An arginine on a loop of bacterial dTDP-4-dehydrorhamnose reductase marks the site studied here, offering a charged tip for hydrogen bonds and a long side chain for packing. Against this target, a 91-residue minibinder presents several strands and an extended loop. All structures and changes in binding described here are computed, not measured.

Target sequence: MIIVVTGANGQLGQAVQAVLHTHQIVAWDLAQVDVTSLDAVRKGIESVRPQLVINTAAYTDVDGAESHPTEAYRVNALGPRNLALVTGDAGIPLLHVSTDYVFDGTATRPYHEFDRPNPISVYGASKLAGEEAIRALNPRHFIVRTAWLYHVHGQNFPNTIVNLANRQPLRIVSDQYGSPTYAPHLAEAIAKLIDTTAYGTFHLAGSGGGTSWFEFATSLFHALEMTVTIQPVSTCDFPRPAPRPRYAVLTSIQDPHIELPPWKEGVQAFARAVRARQ

Starting binder: SAEELAELLNATLESVEKIEEDGKEVYVFKLSRENDDGSIGHGTLKIVADDFEDSEVPLVIFDQSSDGSQNSFSLMLEKDGEVKPAFISFS

That arginine is target R240. Each variant is built on and compared with the reference, the best design so far, which is initially the starting binder.

The binder carrying I61→L is predicted to match the reference. This loop residue trades target F157 and I161 for R171, V233 and F238, apparently an even exchange of packing surfaces. The edit is not retained.

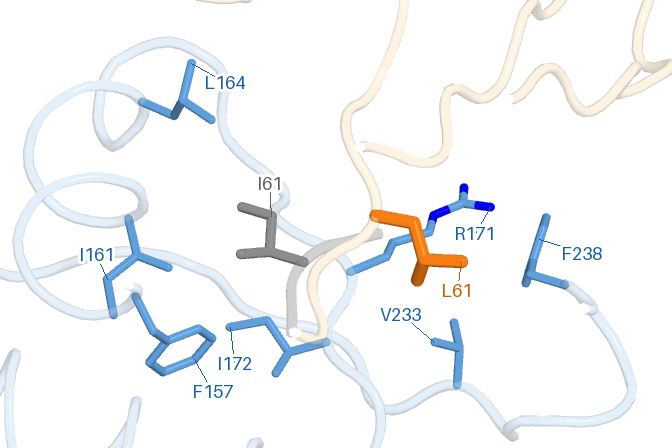
I61→L near target F157, I161, R171, V233 and F238, with the old side chain gray, the new one orange and target residues blue. Dashes in these pictures mark polar contacts in a single prediction; the description keeps to bonds found in a majority of the models.

For N10→Y + G68→Q, modelled association is disfavored relative to the reference. Both loop positions originally only graze the target. Y10 now rests against target N163, while Q68 meets target T60 and forms a backbone hydrogen bond with Q11. Despite gains elsewhere, binder D63 leaves target W213 and binder S66 loses its hydrogen bond to target Y123. Replacing the flexible glycine may distort the loop, but neither edit is isolated, and both are dropped.

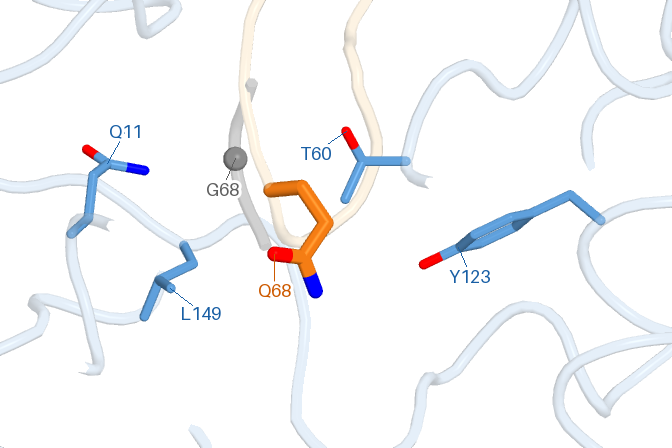
G68→Q with target Q11, T60, Y123 and L149.

F87→I likely gives a far poorer binder, according to the prediction. On strand 6, the phenylalanine lies against target D63, R240 and P241; with isoleucine, no reliable binding arrangement emerges. A flat ring probably covers the arginine and proline in a way that a shorter, branched chain cannot. F87 stays.

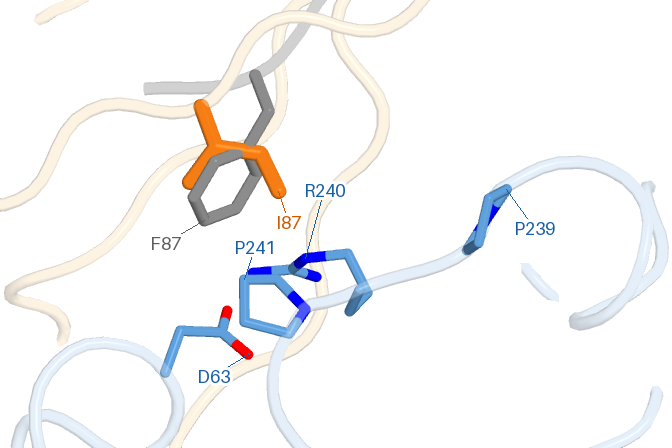
F87→I with target D63, P239, R240 and P241.

The variant carrying E34→L performs about as well as the reference in predicted binding. This strand 2 position hydrogen-bonds to target Q155 through the backbone in both designs, which may explain why the side chain matters little. The reference is unchanged.

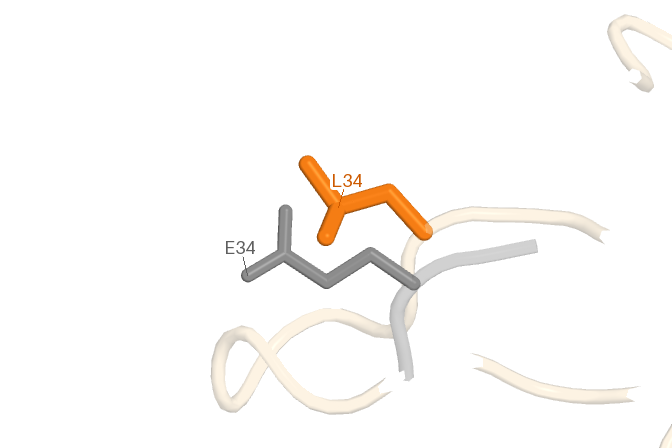
E34→L, with no target residue close enough to be drawn.

With P58→D + I61→W, computed association is on par with the reference. On strand 4, D58 replaces proline packing with a salt bridge to target R171. W61 contacts target T160 and I161 instead of F157 and I161, and its backbone pairs with target R171 and V173. These plausible interactions bring no net gain, for reasons the contacts do not reveal, and neither edit is kept.

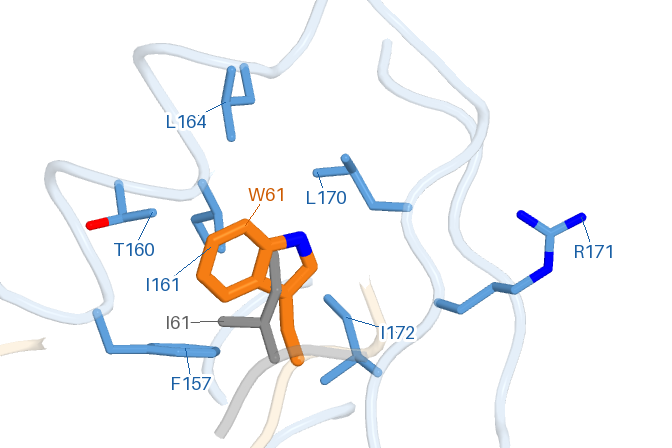
I61→W among target F157, T160, I161, L164 and R171.

L59→Q is expected to leave binding about level with the reference. The strand 4 residue gives up hydrophobic contact with target L164 to lie against and hydrogen-bond with target R171. The polar gain may simply offset the lost packing, and L59 remains.

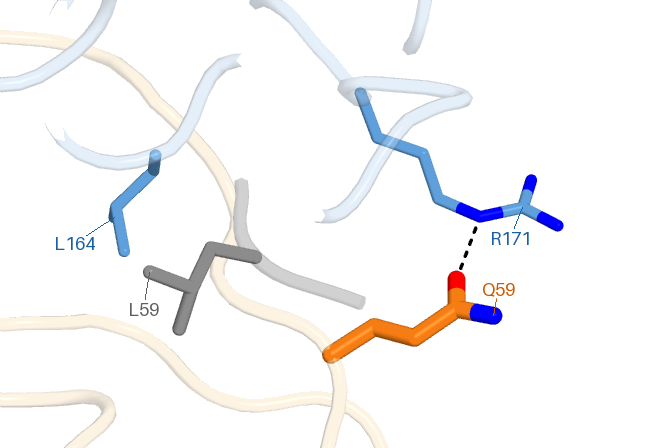
L59→Q with target L164 and R171.

The binder carrying L8→Q + R33→Y falls far below the reference in predicted binding. Originally, L8 on helix 1 touches target L164 and R167, while R33 on strand 2 lies against and hydrogen-bonds to target Q155. The variant cannot be placed on the target with confidence and is discarded. Losing either the hydrophobic contact or the arginine's hydrogen bond could be responsible.

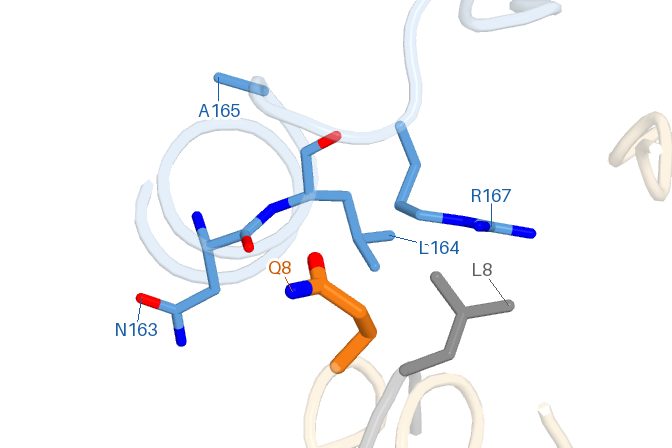
L8→Q, laid onto the earlier design's pose, with target N163, L164, A165 and R167.

For P58→A, predicted association is favored over the reference. Alanine keeps the contact with target R171, and binder I61 gains a backbone hydrogen bond with target V173, although binder N71 loses its bond to target T60. Removing proline's constraint may let the chain align better with the target strand. The earlier aspartate also removed it without benefit, but brought a charge and came with W61. This variant becomes the reference.

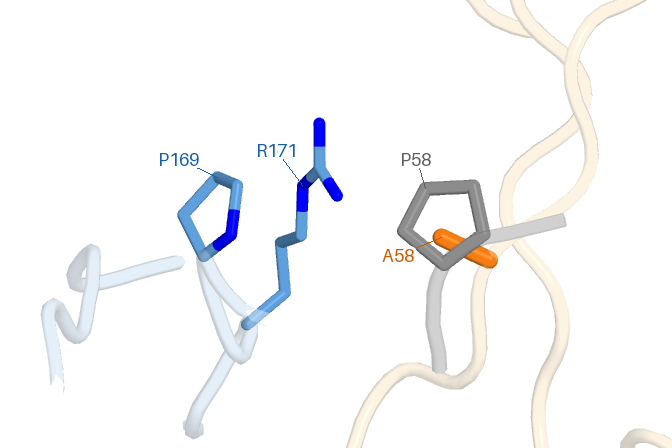
P58→A with target P169 and R171.

L8→A + S89→D is expected to make a far poorer binder. In the reference, L8 leans on target R167, and S89 on strand 6 hydrogen-bonds to target D61; the variant has no dependable modelled placement. Alanine offers less packing surface, and D89 could repel the target aspartate. The effects cannot be separated, and both edits are dropped.

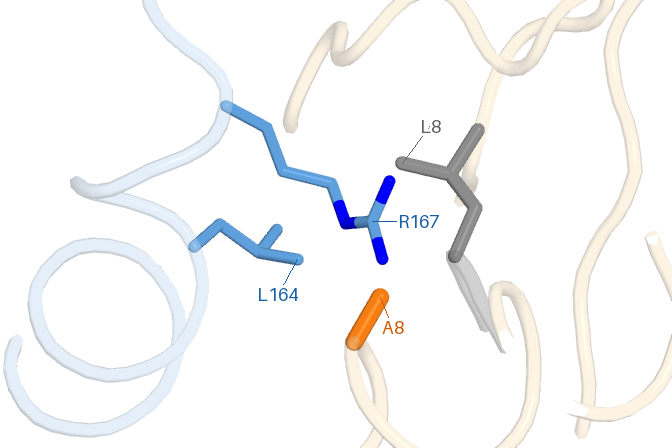
L8→A with target L164 and R167.

The variant carrying I61→L + F62→Q outperforms the reference in modelled binding. Position 61 shifts from target F157 and I161 to L164 and I172, keeping L170 and the backbone pairing with R171 and V173. Q62 retains target V173 and W213 but releases Q176 and R240, and binder Q64 gains a hydrogen bond to R240. Removing the ring may open that arginine to a polar partner. Leucine alone was neutral, but before A58 was present, so the credit belongs to the pair. Both edits join the reference.

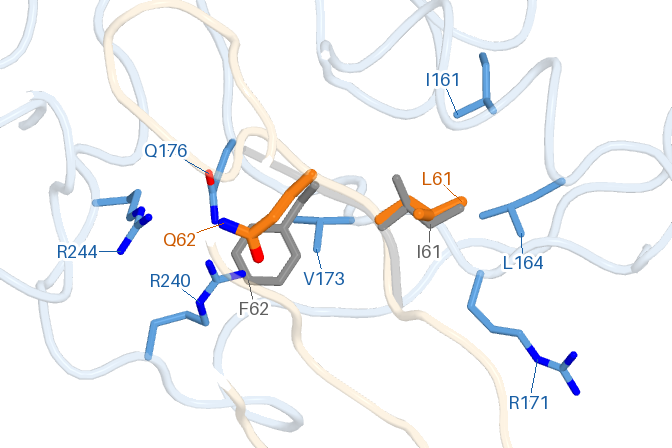
I61→L + F62→Q with target I161, L164, R171, V173, Q176 and R240.

With D63→V, computed association is strongly disfavored. The binder's loop aspartate sits against target W213, and valine leaves no trustworthy bound structure. That contact alone does not explain the loss; the carboxylate may support the loop's shape or complement nearby target R240 and R244. The aspartate stays.

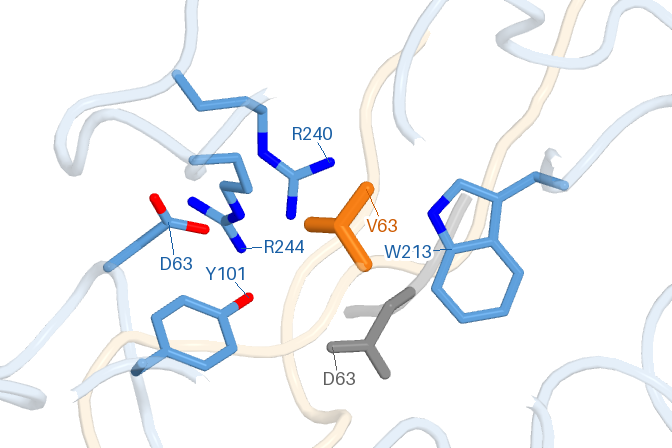
Binder D63→V, laid onto the earlier design's pose, with target Y101, W213, R240 and R244.

L59→F + Q62→D yields a much poorer predicted binder. F59 keeps target L164 and adds backbone pairing with R171, while D62 keeps target V173 and trades W213 for a salt bridge with R240. However, binder L61 loses target L170 and I172, suggesting that the new interactions cost more valuable hydrophobic packing. Neither edit is carried forward.

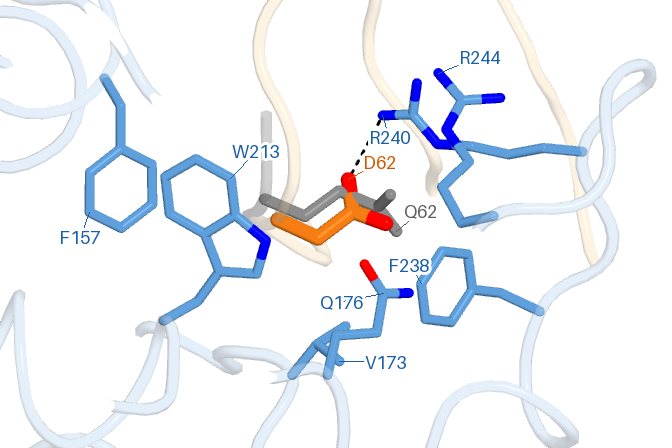
Q62→D with target V173, Q176, W213 and R240.

The binder carrying M76→Y is predicted to underperform the reference by a wide margin. Either side chain on strand 5 contacts target R171 and F238, but with tyrosine, binder S65 and S66 lose hydrogen bonds to the backbone of target T60. A rigid ring may shift the binder where flexible methionine adapts, though the local contacts do not show this. M76 is retained.

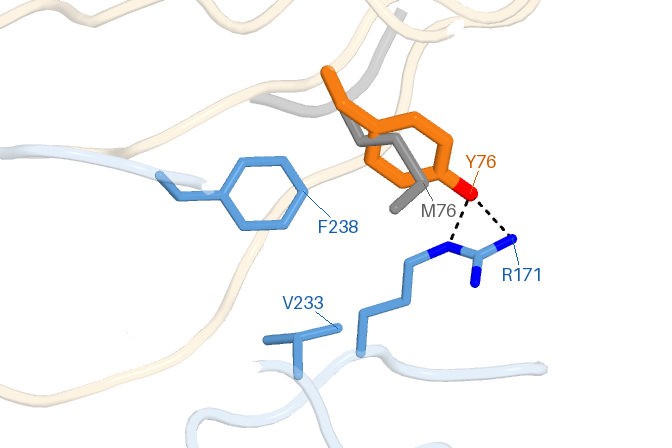
M76→Y with target R171, V233 and F238.

For E7→K + L61→F, modelled association is disfavored relative to the reference. On helix 1, the salt bridge from E7 to target R167 gives way to a backbone hydrogen bond. F61 adds target F157, T160 and I161 to leucine's contacts, yet binder L8 and L59 lose their packing on target R167 and L164, respectively. The larger ring or the reversed charge may displace these neighbors. The pair is set aside.

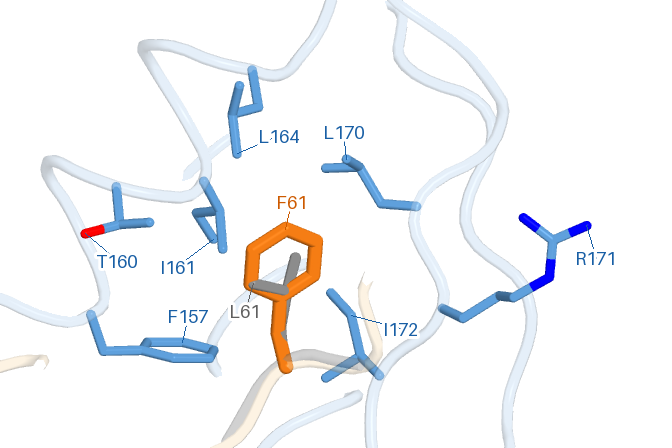
L61→F among target F157, T160, I161, L164, L170 and I172.

E7→K alone is expected to bind on par with the reference. Lysine only brushes target R167, so the lost salt bridge appears dispensable. This points to F61, alone or combined with K7, as the source of the preceding decline. The reference keeps E7.

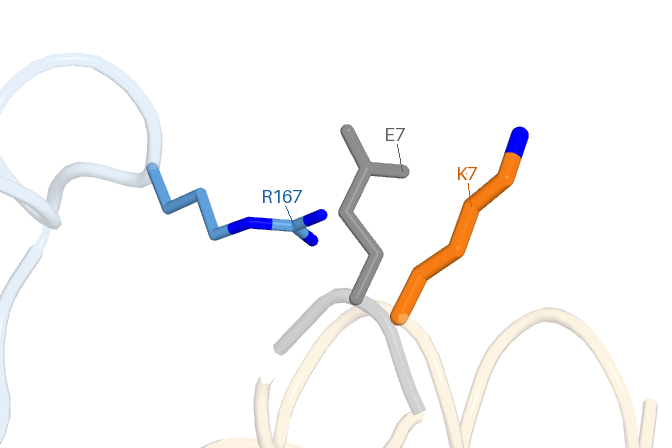
E7→K with target R167.

The variant carrying S74→W trails the reference greatly in predicted binding. On strand 5, serine hydrogen-bonds to target R240. Tryptophan instead lies against target F238, P239 and R240 and bonds to the backbone of F238 and P239. Meanwhile, binder V83 loses target F238, and binder S65 and S66 lose bonds to the backbone of target T60. The added bulk probably unseats the surrounding interface, and the edit is dropped.

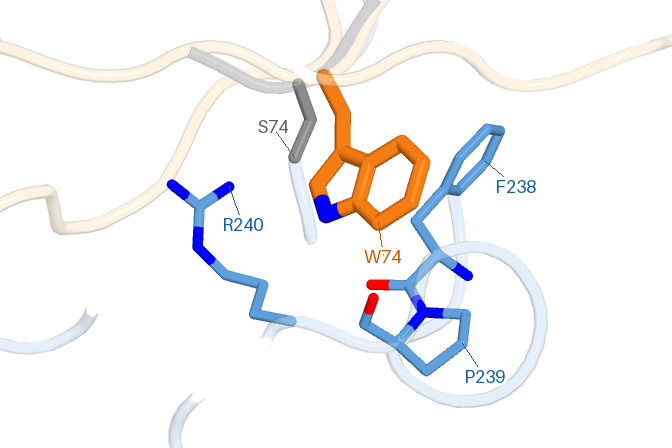
S74→W with target F238, P239 and R240.

The best design overall carries P58→A + I61→L + F62→Q. It is predicted to bind far better than the starting binder, with a confidently modelled interface.

Final binder: SAEELAELLNATLESVEKIEEDGKEVYVFKLSRENDDGSIGHGTLKIVADDFEDSEVALVLQDQSSDGSQNSFSLMLEKDGEVKPAFISFS

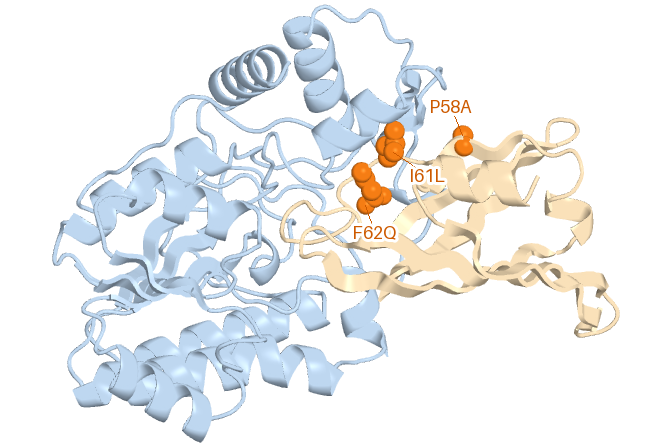
The final complex, with the target pale blue, the binder pale orange and the side chains from P58→A + I61→L + F62→Q as orange spheres.

The predictions favor a binder that surrounds target R240 with an aromatic ring at 87, small hydrogen-bonding side chains at 72 and 74, and glutamine at 64. Along the target strand from L170 to V173, they favor backbone pairing, with alanine at binder position 58 and leucine at 61 together with neutral, polar glutamine at 62. Binder position 63 prefers aspartate to valine beside target W213, and position 76 prefers flexible methionine against target R171 and F238. Binder positions 7 and 34 tolerate the single edits tested, as does 59.

The changes to avoid are large rings at binder positions 74 and 76 and branched aliphatic replacements at 63 and 87, with phenylalanine at 61 also suspect. Keeping binder L8, N10, R33, G68 and S89, and avoiding F59 with D62, is prudent, although that evidence comes only from paired edits. At this site, an added salt bridge or a larger contact surface does not by itself improve predicted binding.